Engineer: What is the target, and how does the starting design sit on it? Here are the two chains, the target first.

Target, a MoaD/ThiS family protein from Myxococcales: MRFQFSGALLRFVDFAKQIDVGGPTLGACVEQLVAEHPRLGAALLDQNGRVSDTHQLFLNGEQLDPAPRDGNDPRLSLMVGPDDTVYILTAITGG
Starting binder, an 82-residue minibinder: SLADFFRREWRRLSRRTRRRHRRIARGIERLVREVDRLRREGDDPDLLHHVELEVKYQLLPNGRKYPELREFARAVVRRLEQ

Analyst: Proteins of this family are small sulfur carriers that work through a C-terminal Gly-Gly tail. Everything said here about structure or binding is computed, not observed. In the starting model, the binder's third helix does most of the work. Its Tyr57 packs against the target's Phe58, Gly61, Tyr87 and Leu89, while Gln58 lies on Leu89, Ala91 and Ile92 and hydrogen-bonds to the backbone of Thr90 and Ile92. Glu54 hydrogen-bonds to the backbone of Gly7 and touches Ser6. His50, Leu53 and Pro61 add packing, and from helix 2, Arg23 rests on Gly94 in the tail.

Engineer: Start with helix 2, near that tail. Does R20Q improve complementarity at the interface with the target?

Analyst: No, binding is predicted to worsen, so the starting design stays the incumbent. Arg20 makes only a light contact with the target's last residue, Gly95. The model can't place Gln20 reliably, so its contacts can't be read. The edit removes a positive charge beside the tail, which may matter, but so slight a contact explains little.

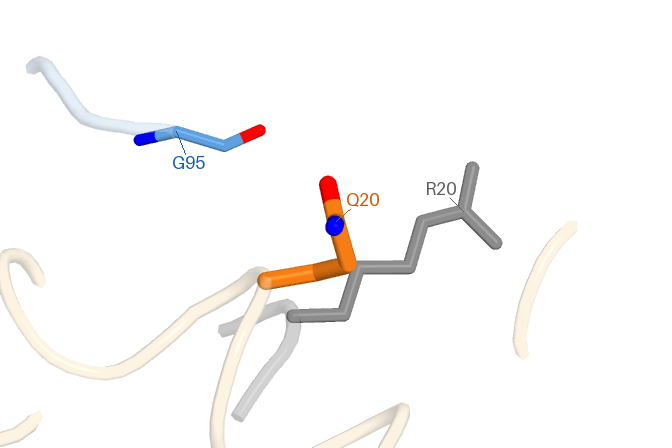
Close-up of R20Q laid onto the earlier design's pose, with the old side chain in gray, the new one in orange and the target's Gly95 in blue. Throughout, dashed lines are the polar contacts of just the one model drawn; the discussion ignores those that don't recur across predictions.

Engineer: Now helix 3. Would you be able to tell me whether L60M damages the interface between this binder and the target?

Analyst: No, it likely benefits binding, and L60M becomes the incumbent. Leu60 has no lasting contact with the target, whereas Met60 just reaches the target's Gly61. Methionine is longer and more flexible than leucine, which may help it find the surface, though the new contact is small.

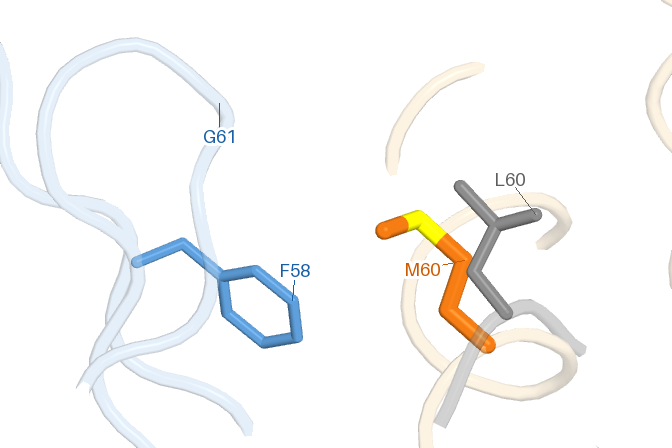
Close-up of L60M with the target's Phe58 and Gly61.

Engineer: Does H49E, near the start of the same helix, compromise recognition of the target?

Analyst: No, recognition is predicted to improve, and this edit is also carried forward. His49 has no steady partner on the target. Glu49 comes within light reach of the target's Lys17, and a negative charge near a lysine is a plausible reason for the gain.

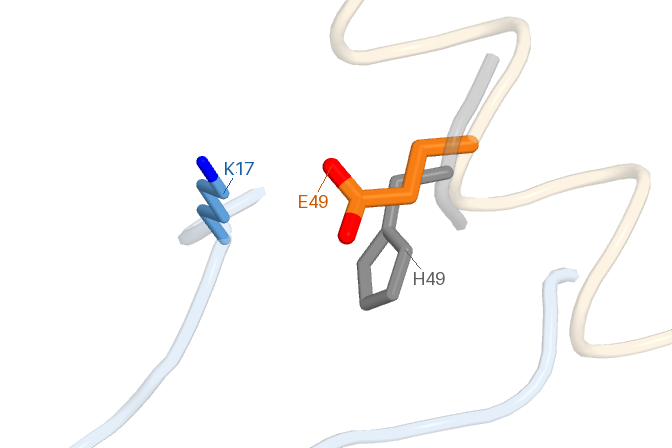
Close-up of H49E with the target's Lys17.

Engineer: Glu54 already has a hydrogen bond. Is the E54I version a better binder than the incumbent?

Analyst: No, it's a much poorer binder by prediction, and the incumbent stands. Glu54 touches the target's Ser6 and hydrogen-bonds to the backbone of Gly7. Isoleucine's side chain can't form that bond, which probably accounts for much of the loss. The model doesn't settle on a trustworthy position for Ile54.

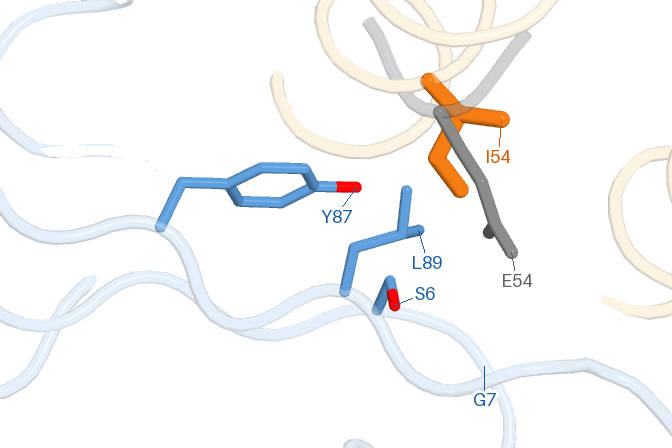
Close-up of E54I with the target's Ser6, Gly7, Tyr87 and Leu89.

Engineer: Glutamine is closer to glutamate in size and can still hydrogen-bond. How does E54Q alter the way the binder recognises the target?

Analyst: Recognition is expected to worsen, again by a large margin, so the incumbent is kept. Glutamine is about as long as glutamate but carries no charge, so the negative charge itself seems to matter here. With no dependable pose for Gln54, the model can't show whether the bond to Gly7 survives.

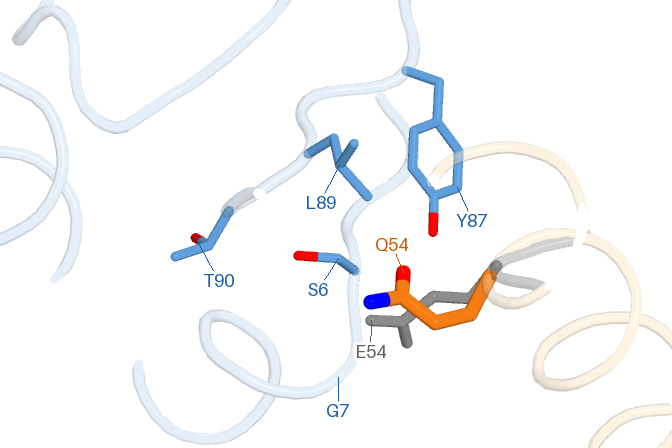
Close-up of E54Q laid onto the earlier design's pose, with the target's Ser6, Gly7, Tyr87, Leu89 and Thr90.

Engineer: Move to the loop after helix 3. Does Y66I improve complementarity with the target?

Analyst: No, binding is predicted to worsen sharply, and the edit is dropped. Tyr66 brushes the target's Gly95, and Ile66 has no steady contact there. Two neighbors also lose ground: Gln58 comes off Ala91 and Pro61 comes off Gln63. Losing the aromatic ring may disturb the binder's own packing around this loop, but the contacts alone don't prove it.

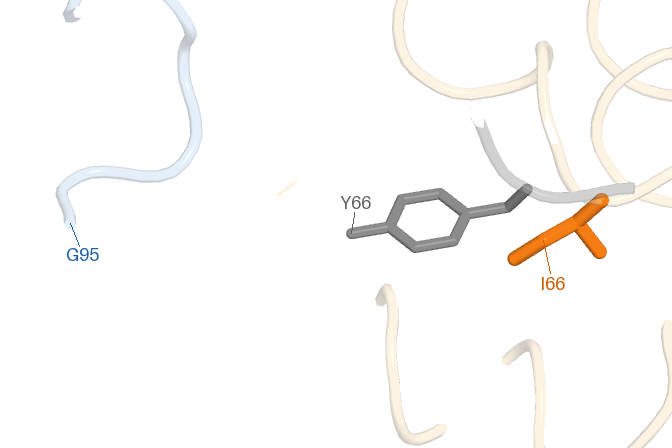
Close-up of Y66I with the target's Gly95.

Engineer: Y57F removes a single hydroxyl. Would it damage the interface?

Analyst: Yes, binding likely suffers, and by a lot, so Tyr57 stays. Tyr57 packs on the target's Phe58, Gly61, Tyr87 and Leu89. Phenylalanine keeps the ring, so the hydroxyl seems to matter. The listed contacts show only packing, however, and Phe57 has no reliable pose, so what the hydroxyl does remains open.

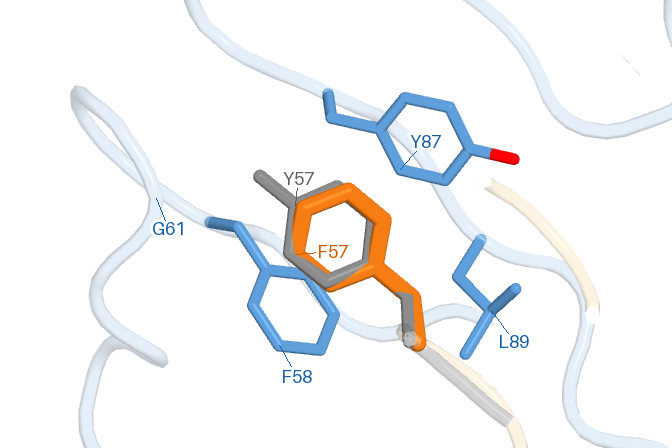
Close-up of Y57F with the target's Phe58, Gly61, Tyr87 and Leu89.

Engineer: Next door, does Q58L compromise recognition of the target?

Analyst: Yes, recognition is predicted to be badly compromised, and the incumbent holds. Gln58 packs on the target's Leu89, Ala91 and Ile92 while its side chain hydrogen-bonds to the backbone of Thr90 and Ile92. Leucine is similar in size but can't make those bonds, which is the likeliest reason for the drop. Its own placement is uncertain.

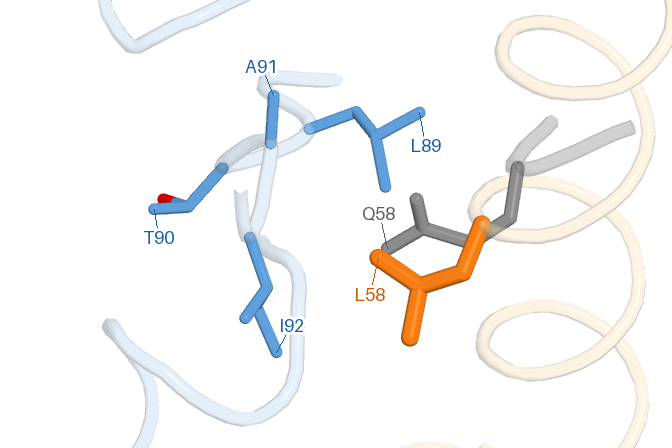
Close-up of Q58L with the target's Leu89, Thr90, Ala91 and Ile92.

Engineer: Back to position 54, this time keeping the charge. Is the E54D version a better binder than the incumbent?

Analyst: No, it's predicted to be far poorer, so Glu54 remains. Aspartate has the same charge on a shorter side chain, so it may not reach Ser6 and the Gly7 backbone as glutamate does. That is an inference, as the model gives no confident position for Asp54.

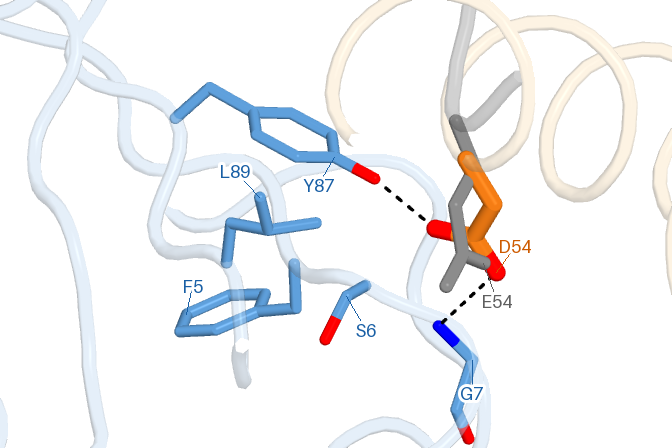
Close-up of E54D with the target's Phe5, Ser6, Gly7, Tyr87 and Leu89.

Engineer: Glu49 came in with an earlier edit. How does E49L alter the way the binder recognises the target?

Analyst: Recognition is predicted to worsen greatly, and the incumbent keeps Glu49. The glutamate has only a light contact with the target's Lys17, but leucine offers that lysine no charge at all. This fits the idea that a negative side chain suits the spot, although the pose of Leu49 is too uncertain to show what replaces the contact.

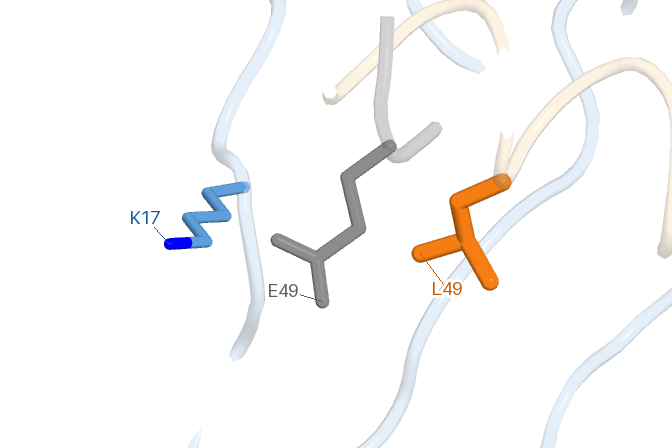
Close-up of E49L laid onto the earlier design's pose, with the target's Lys17.

Engineer: Does R64Y, at the far end of helix 3, improve complementarity with the target?

Analyst: No, binding is predicted to fall steeply, and the edit is not kept. In the incumbent, Arg64 hydrogen-bonds to the target's Gln63 and forms a salt bridge with Asp65. Tyrosine has no positive charge to pair with that aspartate, which probably costs binding. Tyr64 can't be placed with confidence.

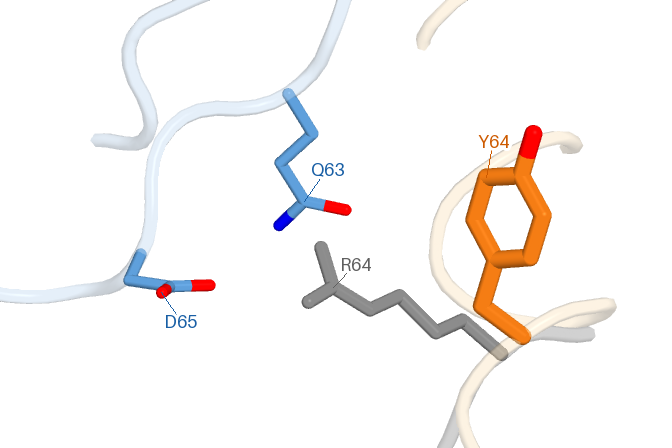
Close-up of R64Y with the target's Gln63 and Asp65.

Engineer: On helix 2, would L31Y damage the interface?

Analyst: No, binding likely holds at about the same level, so the incumbent isn't replaced. Leu31 only grazes the target's Ile92, while Tyr31 packs on it properly. Met60 also gains packing on Phe58, but Leu53 loses Tyr87 and Tyr57 loses Leu89. The gains and losses may simply cancel.

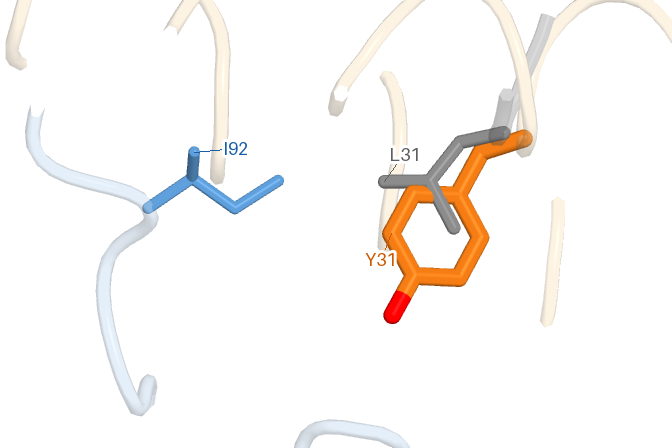
Close-up of L31Y with the target's Ile92.

Engineer: Position 58 again, with a polar replacement. Does Q58K compromise recognition?

Analyst: Yes, recognition is predicted to suffer heavily, and Gln58 stays. Lysine is polar but longer and positively charged, and it may not replace the paired hydrogen bonds to Thr90 and Ile92 among such nonpolar neighbors. As with leucine, the model finds no reliable pose for the new residue.

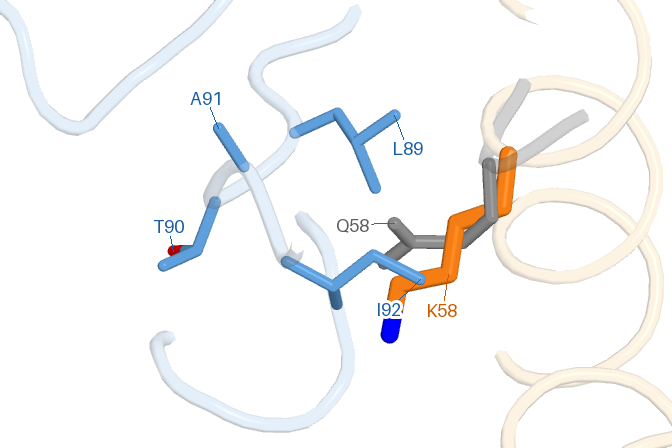
Close-up of Q58K with the target's Leu89, Thr90, Ala91 and Ile92.

Engineer: And is the Y57L version a better binder than the incumbent?

Analyst: No, it's a far poorer one in the predictions, so the incumbent is unchanged. Leucine is greasy but lacks both the ring and the hydroxyl that tyrosine presents to Phe58, Gly61, Tyr87 and Leu89. Since phenylalanine also fails here, a nonpolar side chain alone seems not to be enough. The pose of Leu57 is unclear.

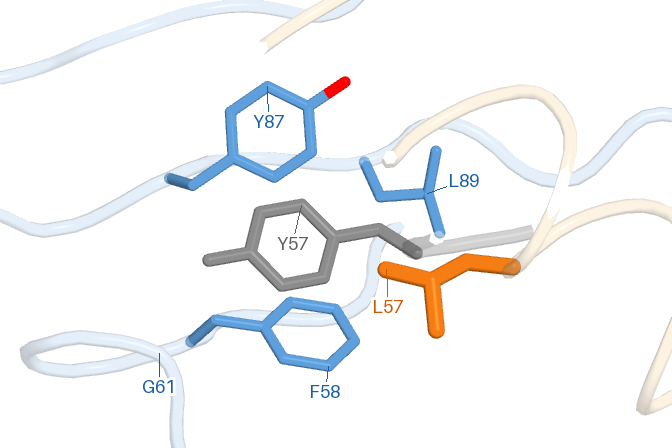
Close-up of Y57L with the target's Phe58, Gly61, Tyr87 and Leu89.

Engineer: How does P61Y alter the way the binder recognises the target?

Analyst: Recognition is predicted to improve by a large margin, and P61Y becomes the incumbent. Pro61 packs on the target's Gln56, Phe58 and Gln63. Tyr61 keeps Gln56 and adds Leu89 and Ala91, while Met60 moves onto Phe58. There are costs: Gln58 loses Ala91, and Arg64 loses its earlier hydrogen bond to Gln63. The broad aromatic ring probably covers this mostly nonpolar patch better than proline does.

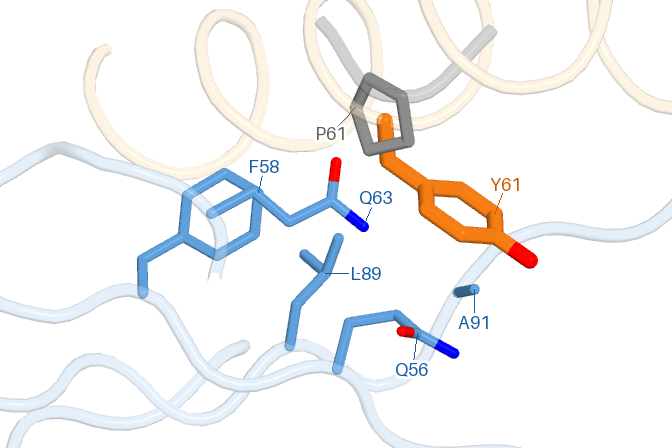
Close-up of P61Y with the target's Gln56, Phe58, Gln63, Leu89 and Ala91.

Engineer: Does I24R, on helix 2 by the tail, improve complementarity with the target?

Analyst: No, binding is predicted to be about unchanged, so Ile24 stays. Ile24 packs on the target's Thr93 and Gly94, and Arg24 keeps only Gly94. The lost contact appears to matter little, or something the contacts don't show makes up for it.

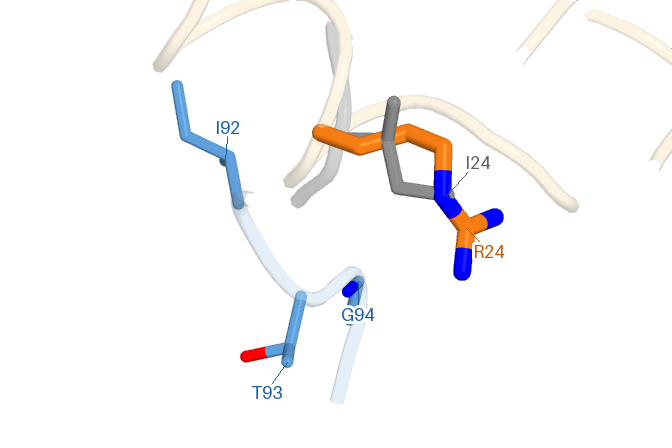
Close-up of I24R with the target's Ile92, Thr93 and Gly94.

Engineer: One more at position 54. Would E54M damage the interface?

Analyst: Yes, binding likely suffers badly, and Glu54 is retained. This time the contacts are readable: Met54 packs on the target's Ser6, Gly7 and Tyr87, which is more packing than Glu54 has. What it lacks is the hydrogen bond to Gly7's backbone and the negative charge, so extra packing doesn't seem to make up for them.

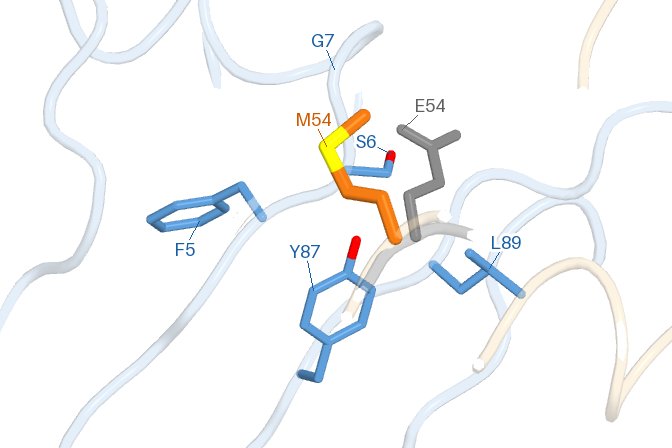
Close-up of E54M with the target's Phe5, Ser6, Gly7, Tyr87 and Leu89.

Engineer: Which design ends up best?

Analyst: The one carrying L60M/H49E/P61Y, predicted to bind far better than the start.

Best design: SLADFFRREWRRLSRRTRRRHRRIARGIERLVREVDRLRREGDDPDLLEHVELEVKYQLMYNGRKYPELREFARAVVRRLEQ

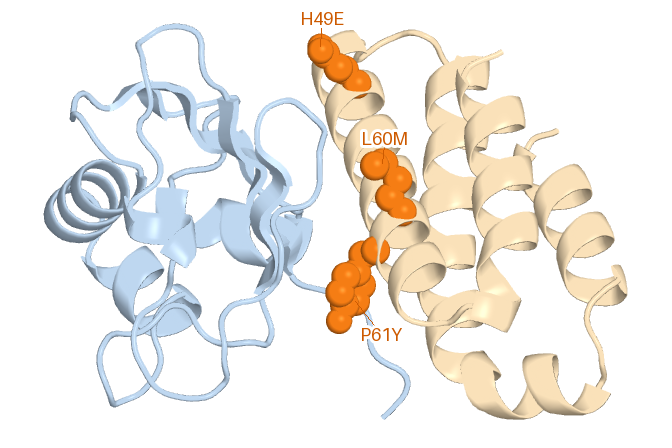
The whole final complex, with the target in pale blue, the binder in pale orange and the side chains that differ from the start as orange spheres.

Engineer: So what does this target want from a binder?

Analyst: The predictions favor a helix that pairs nonpolar packing with a few exact polar contacts. Position 54 wants glutamate: isoleucine, methionine, glutamine and aspartate all fare far worse, so both charge and length seem to count. Position 58 wants glutamine, whose side chain bonds to the backbone of Thr90 and Ile92; neither leucine nor lysine replaces it. Position 57 wants tyrosine complete with its hydroxyl, even if the contacts don't say why.

Around these, an aromatic residue at 61 suits the patch formed by Gln56, Leu89 and Ala91, and methionine at 60 helps more modestly. Charges should match: a negative residue at 49 faces Lys17, and Arg64 faces Asp65. Tyr66 is worth keeping, though its direct contact is slight. Helix 2 looks more tolerant at 24 and 31, but losing Arg20 is predicted to hurt.

The main thing to avoid is trading a polar residue that has a defined partner for a greasy one, even when the greasy one appears to touch more of the target.